# Shaping a minibinder against a Helicobacter DUF1353 protein

The target was a DUF1353 domain-containing protein from an unclassified Helicobacter.

Target sequence: MSTFTTPLKGEILDNGNLLVTEEFDYYREANNDEVIRVPCGFESDFASVPFVFRIFVSPIGRHSKPAVLHDYLCERYHLGEVSRDYCDEVFNEAMKVKGVRAYHRIILFSGVRVYAYYLRVKNMIKERR

Starting binder: MPKLTEEELKEFVKKAVKDAKETKEKYGDEDDEDLEEHLILALAYMIQTLLKGLNPFSKEEILEMVREAFKE

Predicted structure:
Amino acid sequence: MSTFTTPLKGEILDNGNLLVTEEFDYYREANNDEVIRVPCGFESDFASVPFVFRIFVSPIGRHSKPAVLHDYLCERYHLGEVSRDYCDEVFNEAMKVKGVRAYHRIILFSGVRVYAYYLRVKNMIKERR
Amino acid sequence: MPKLTEEELKEFVKKAVKDAKETKEKYGDEDDEDLEEHLILALAYMIQTLLKGLNPFSKEEILEMVREAFKE
């Protein structure tokens, strides 16, 4: 069974991002006990997470750690280290581990992808100057 | 700042809807008509909010674009 072992610990920075202050591990049973470590010092774009959760979620923090994990993996994807399918598979799996129901997982997943695409489009428009 | 053109907004909507439909198909545990309608409303709201001030379209027009994309 996939699992998290330690709590999410972080600091909200002046720019609104979450700075992870203590590393945490996600253990994947599906891949022969693969371990994904989110390091201390990782800075998550907290803006997407509260926006999506504010729309559709009771204020349960069950989704916060999976969201930080996904954000970290997406950074690895942009560096060419993992596939996008891998990042998305892990996100869904981790939310299941935290007890997030399918209805909410699909909406949360969709919202995170929309926000990521918005950031790309915003950057594209900015570069038109 | 330049605004999104109609074509750019339609492309944004199509990609968002395509991704949402693929997610629902791959990870959905239930075939629920309410889920699809809630996805349509959620996506429309997110797009309306994120692209506020970057596009010339009304909230109703954006919602209609999302609904139309879901038919494809």
């Amino acid at each position: 069974m996939s699992t998290f072992t330690t709590p999410l610990k972080g600091e909200i920075l002046d720019n609104g991002n979450l700075l992870v202050t203590e590393e945490f591990d996600y253990y994947r049973e599906a891949n022969n006990d693969e371990v994904i470590r989110v390091p201390c010092g990782f800075e998550s774009d907290f803006a997407s997470v509260p926006f999506v959760f504010r729309i559709f979620v009771s204020p349960i923090g069950r989704h916060s750690k999976p969201a930080v994990l996904h954000d970290y993996l997406c950074e690895r994807y942009h560096l060419g280290e993992v596939s996008r399918d891998y990042c998305d598979e892990v996100f869904n799996e981790a939310m299941k581990v935290k007890g997030v129901r399918a209805y909410h997982r699909i909406i949360l997943f969709s919202g995170v992808r929309v926000y990521a695409y918005y950031l790309r489009v915003k950057n594209m428009i900015k570069e038109r100057r | 700042m330049p605004k999104l053109t109609e074509e750019e907004l339609k492309e944004f909507v199509k990609k968002a809807v395509k991704d949402a439909k693929e997610t629902k198909e791959k990870y959905g545990d239930e075939d629920d008509e309410d889920l699809e309608e809630h996805l349509i409303l959620a996506l429309a709201y997110m797009i309306q909010t994120l692209l506020k001030g970057l596009n010339p379209f009304s909230k109703e027009e954006i919602l209609e674009m999302v609904r139309e994309a879901f038919k494809e």

All structures and outcomes here were predicted by computation, and none was measured.

## 1. Positions 12, 19 and 27

The starting binder, as the current lead, received three mutations: F to I at position 12, D to E at 19 and Y to R at 27, all in its first helix. F12 had packed against the target's V114, Y117, Y118 and V121, D19 paired with R113, and Y27 touched E89, N92 and F109.

The combination seemed unfavorable to predicted binding and was dropped. E19 kept its salt bridge and R27 formed one with E89, but I12 lost V114 and Y118. Poorer packing may have been responsible, though no mutation was isolated.

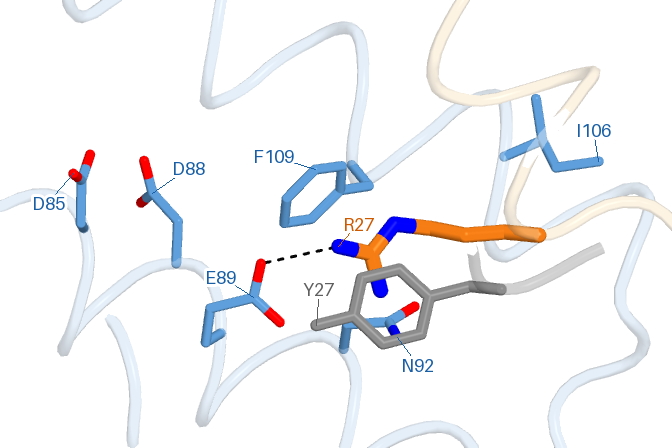
Y to R at position 27 near the target's E89, N92 and F109, with the old side chain gray, the new one orange and target residues blue. In every panel, a dashed line is a polar contact in that particular model; only those that persist from model to model count as bonds in the text.

## 2. Positions 4, 19 and 50

This step changed L to M at position 4, D to E at 19 and L to T at 50. Loop residue L4 had touched the target's I125, D19 paired with R113, and L50, in the second helix, contacted F51, Y115 and Y118.

The computed verdict was a probably neutral change, leaving the lead in place. M4 and E19 kept their partners, while T50 traded F51 for V114, perhaps an even exchange.

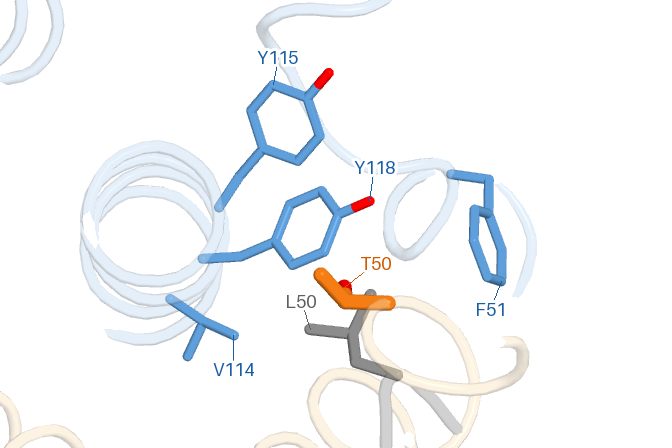
L to T at position 50, with the target's F51, V114, Y115 and Y118.

## 3. Position 19

D to E at position 19 now stood alone, lengthening the acid paired with the target's R113.

Essentially, it left predicted binding as it was, and was not kept. The salt bridge survived, suggesting that either length sufficed and that the other mutations caused step 1's decline.

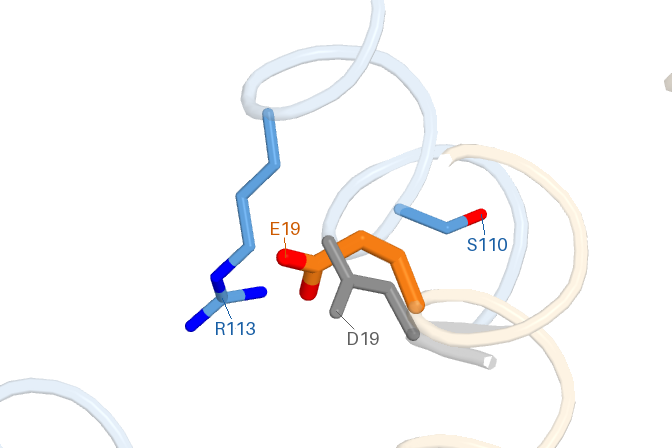
D to E at position 19, with the target's S110 and R113.

## 4. Position 42

A to W at position 42 enlarged a second-helix residue that touched the target's F56.

The resulting binder was expected to grip about as firmly as the current lead, which stayed. W42 added packing with V52, I55, I107 and G111, and hydrogen bonds to S110 and the I107 backbone. Why these brought no gain was unclear.

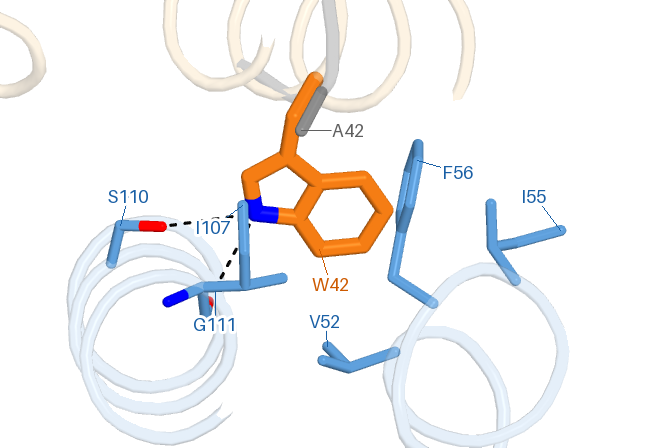
A to W at position 42, with the target's V52, F56, I107 and S110.

## 5. Positions 16, 19 and 43

The mutations were A to G at position 16, D to L at 19 and L to K at 43. A16 had grazed the target's V114, D19 paired with R113, and L43 brushed S110 and V114.

Their effect on predicted binding was negative, and they were discarded. K43 hydrogen-bonded to S110, while L19 packed against R113 and V114 without a salt bridge. Glycine may have destabilized the helix, or lysine suited its largely nonpolar surroundings poorly.

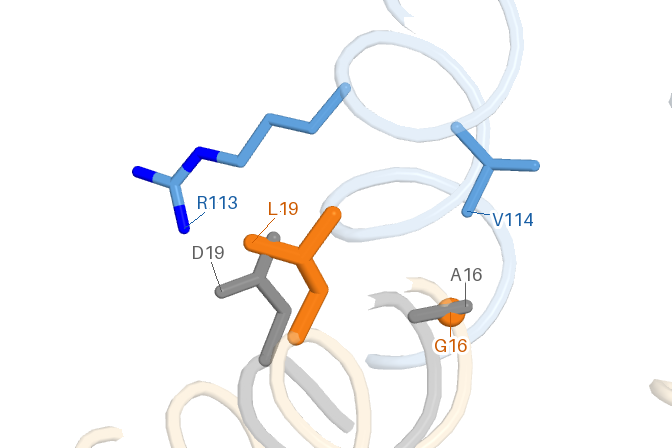
D to L at position 19 and A to G at 16, with the target's R113 and V114.

## 6. Position 15

K to H at position 15 replaced a first-helix side chain lying against the target's Y117.

It seemed inconsequential for modelled binding and was not adopted. Histidine also rested on Y117, apparently an adequate substitute.

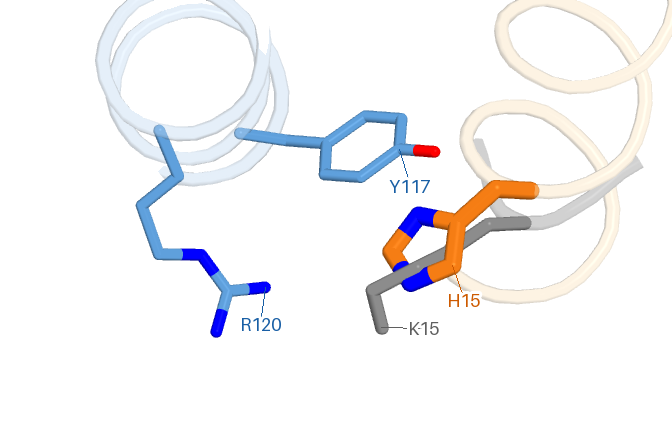
K to H at position 15, with the target's Y117 and R120.

## 7. Positions 4, 15 and 39

This step combined L to Y at position 4, K to P at 15 and L to N at 39. The old residues had touched the target's I125, Y117 and I106, respectively.

The prediction read as a probably worse binder, so the lead stood. Those contacts persisted, and Y4 added V121. Proline may have disrupted the first helix, or asparagine may have matched the nonpolar I106 badly.

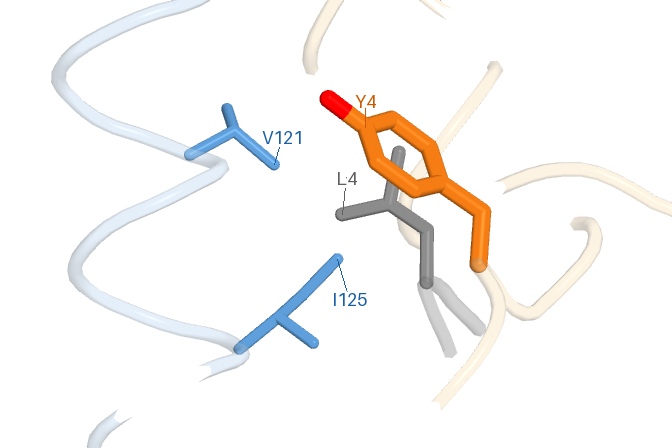
L to Y at position 4, with the target's V121 and I125.

## 8. Positions 24, 35 and 51

The mutations were K to Q at position 24, L to M at 35 and L to V at 51. K24 had skimmed the target's I106, while L35 and L51, in the second helix, packed against Y103 and Y118, respectively.

Together they basically left computed binding unchanged and were set aside. M35 added I106 and V51 lost steady contact, changes that possibly cancelled.

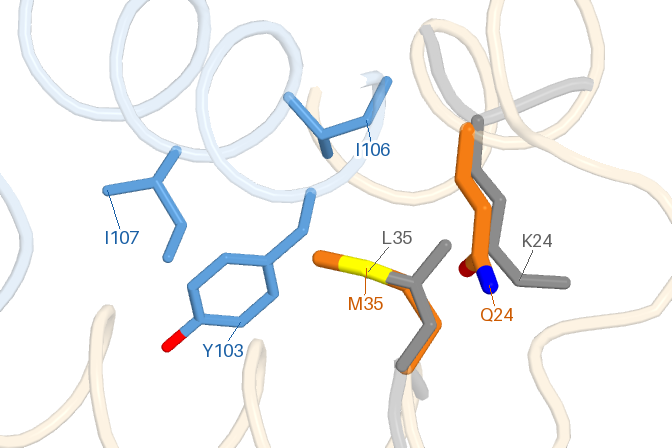
L to M at position 35 and K to Q at 24, with the target's Y103, I106 and I107.

## 9. Positions 19, 30 and 42

This step changed D to T at position 19, E to V at 30 and A to F at 42. D19 had paired with the target's R113, loop residue E30 had no steady partner, and A42 touched F56.

The variant was predicted to hold just as firmly as the current lead and did not replace it. T19 lacked the salt bridge, V30 reached A102 and I106, and F42 added V52, I107 and G111. New packing may have offset the lost charge pair.

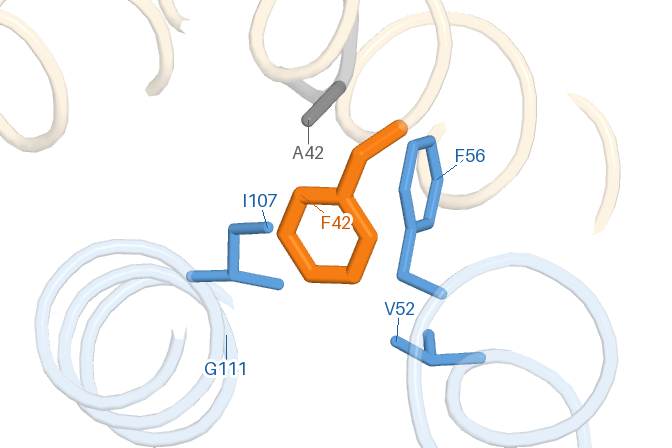
A to F at position 42, with the target's V52, F56, I107 and G111.

## 10. Position 46

M to Q at position 46 made a second-helix residue polar where it had packed against the target's F56 and G111.

The modelled effect on binding was neutral, and methionine stayed. Q46 touched V52 and V114 and hydrogen-bonded to the G111 backbone, perhaps compensating for burial of its amide.

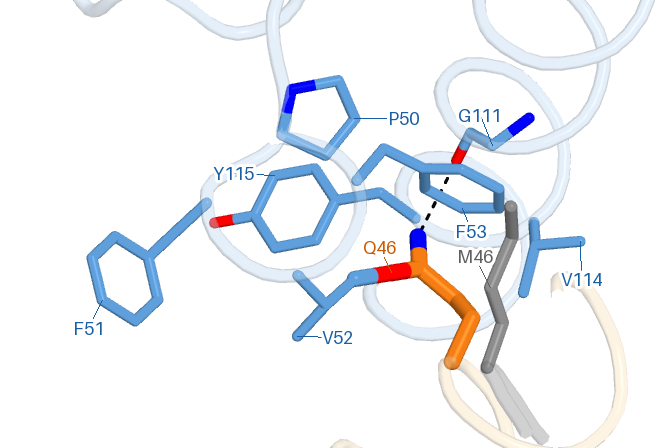
M to Q at position 46, with the target's V52, G111 and V114.

## 11. Positions 15, 16 and 30

The mutations were K to R at position 15, A to Q at 16 and E to K at 30. K15 had rested on the target's Y117, A16 grazed V114, and E30 lacked a steady partner.

They appeared immaterial to predicted binding and were not retained. R15 hydrogen-bonded to Y117 and Q16 to the V114 backbone, but R15 also approached the target's R120, where repulsion may have erased any benefit.

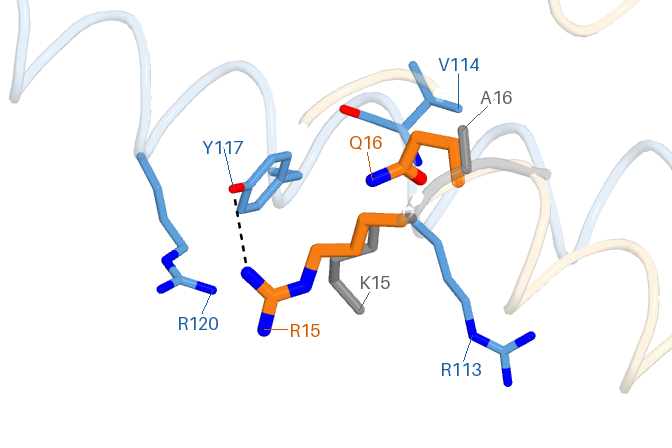
A to Q at position 16 and K to R at 15, with the target's V114, Y117 and R120.

## 12. Positions 4, 49 and 50

This step combined L to M at position 4, T to F at 49 and L to Q at 50. L4 had touched the target's I125, T49 touched F51, and L50 contacted F51, Y115 and Y118.

The computed verdict was a probably better binder, which became the current lead. M4 shifted to V121, F49 spread across F51, V52 and F56, and Q50 lay against V114, Y115 and Y118. An aromatic ring plausibly suited that hydrophobic patch, although credit could not be assigned to one mutation.

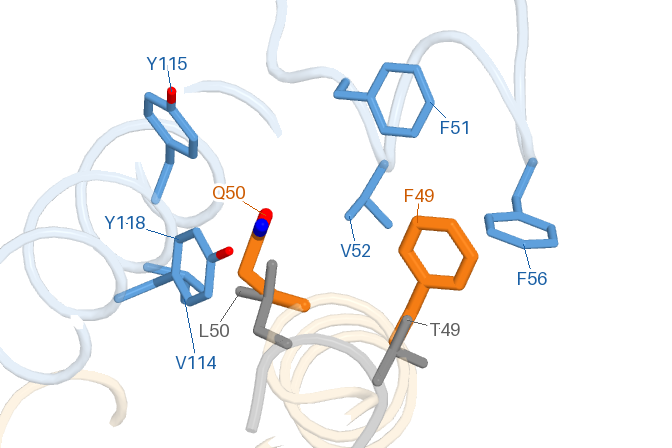
L to Q at position 50 and T to F at 49, with the target's F51, V52, F56, V114, Y115 and Y118.

## 13. Position 50

Q to S at position 50 shortened the side chain lying against the target's V114, Y115 and Y118.

What this did was reduce predicted binding, so glutamine remained. Serine retained only Y118 and was probably too small for a site that leucine, threonine and glutamine had covered more fully.

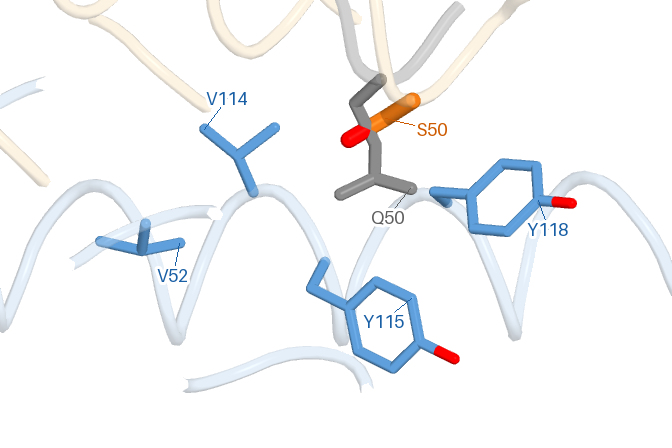
Q to S at position 50, with the target's V114, Y115 and Y118.

## 14. Position 8

E to Q at position 8 neutralized a first-helix residue salt-bridged to the target's R128.

This yielded a binder expected to grip less firmly than the current lead, and it was dropped. Q8 had no steady partner. Since the two side chains are similar in size, charge probably made the difference.

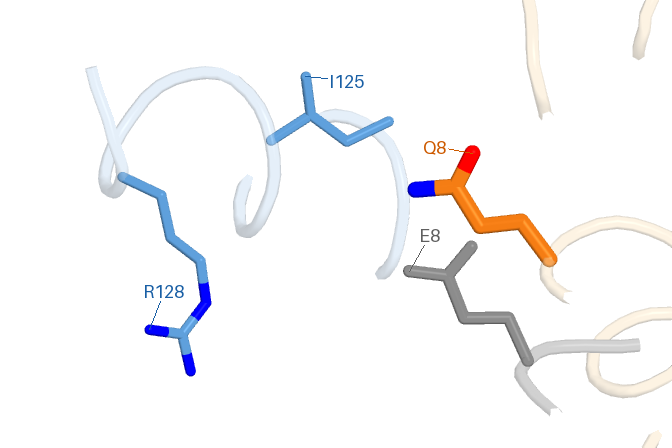
E to Q at position 8, with the target's I125 and R128.

## 15. Position 51

L to Q at position 51 replaced a leucine packed against the target's Y118.

The effect on computed binding was negative, and leucine stayed. Q51 still touched Y118. Because valine had been tolerated in step 8 without that contact, albeit among other mutations, polarity seemed the likelier problem.

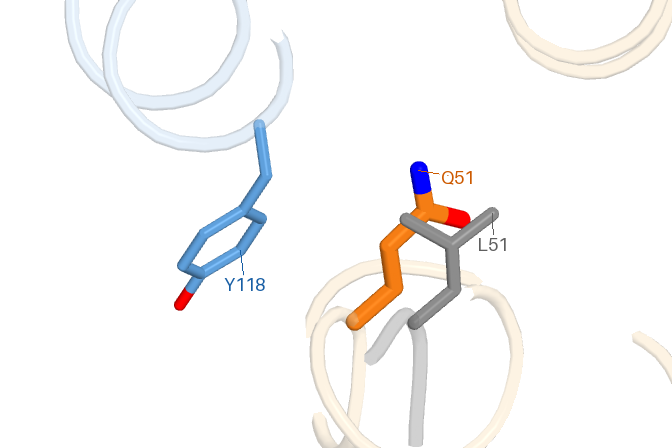
L to Q at position 51, with the target's Y118.

## 16. Position 38

H to E at position 38 changed a second-helix residue resting on the target's Y103.

In the current lead, it seemed inconsequential for predicted binding and was not kept. Glutamate also packed against Y103, suggesting little need for a ring there.

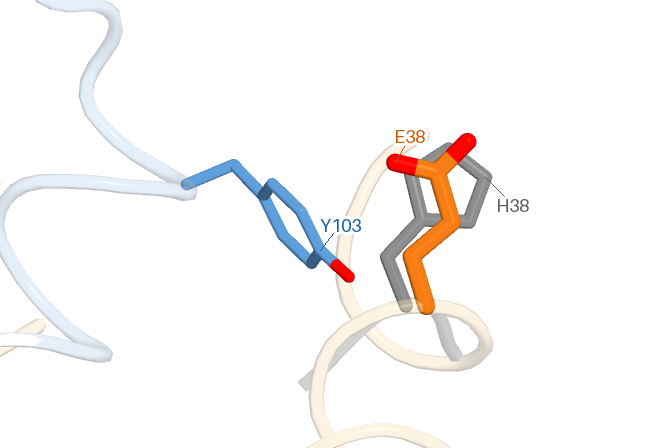
H to E at position 38, with the target's Y103.

## 17. Position 23

T to D at position 23 altered a first-helix residue that touched the target's I106 and F109 and hydrogen-bonded to R113.

The prediction indicated a probably better binder, and it became the current lead. D23 lost I106 but kept F109 and formed a salt bridge with R113, a charge pairing that likely outweighed the lost packing.

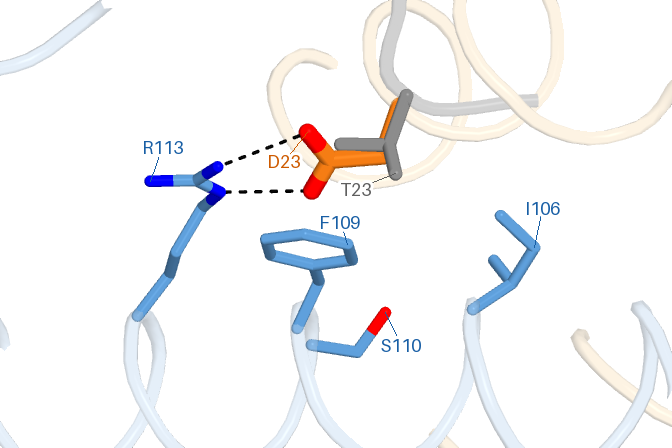
T to D at position 23, with the target's I106, F109 and R113.

## 18. Position 12

F to E at position 12 replaced the ring packed among the target's V114, Y117, Y118 and V121.

It sharply reduced predicted binding and was discarded. E12 formed a salt bridge with R120 but lost V114 and Y118, as isoleucine had in step 1. A charge pair apparently could not replace the ring's hydrophobic burial.

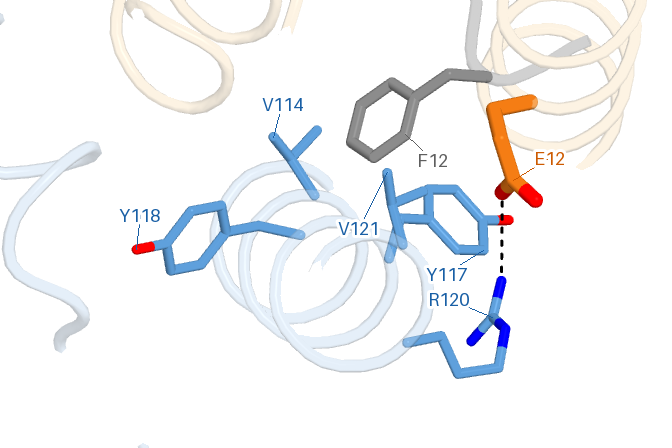
F to E at position 12, with the target's V114, Y117, Y118, R120 and V121.

## 19. Position 46

M to Q at position 46 returned in the current lead, where methionine touched the target's V52, I107, S110 and G111.

The resulting binder was predicted to grip more firmly, and the mutation was kept. Q46 packed against V52, G111 and V114 and hydrogen-bonded to the backbone of F51 and V52. The neighboring mutations at binder positions 49 and 50, absent in step 10, may have enabled this better-satisfied arrangement.

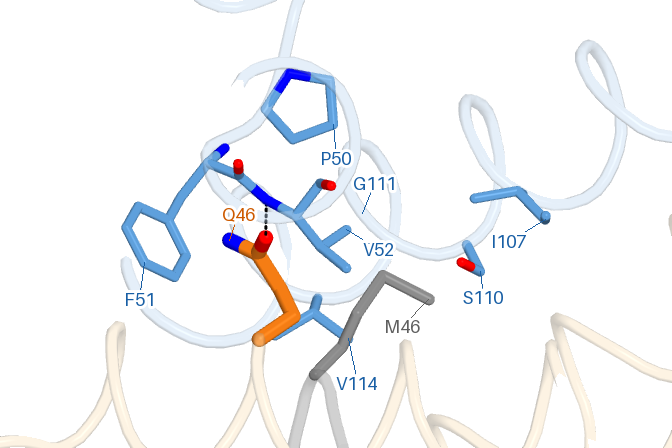
M to Q at position 46, with the target's F51, V52, G111 and V114.

## What the target wanted

The best design overall carried M4, D23, Q46, F49 and Q50. It was predicted to bind far better than the starting binder, with a confidently modelled interface.

Final binder: MPKMTEEELKEFVKKAVKDAKEDKEKYGDEDDEDLEEHLILALAYQIQFQLKGLNPFSKEEILEMVREAFKE

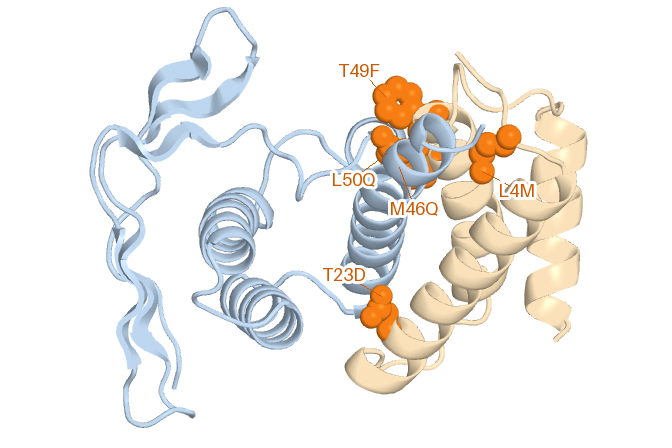
The final complex, with the target pale blue, the binder pale orange and side chains differing from the start as orange spheres.

The predictions favored phenylalanine at binder position 12, against the target's V114, Y117, Y118 and V121, and acids at binder positions 8 and 23, facing the target's R128 and R113. Along the binder's second helix, they favored a nonpolar residue at 51, something larger than serine at 50, and glutamine at 46 once it could bond to the target's F51 and V52 backbone. Phenylalanine at binder position 49, beside the target's F51, was favored only as part of a combination.

They argued against an acid at binder position 12, loss of charge at 8 and a polar residue at 51, and more tentatively against glycine or proline in the first helix. Extra bulk at binder position 42 brought contacts but no predicted gain.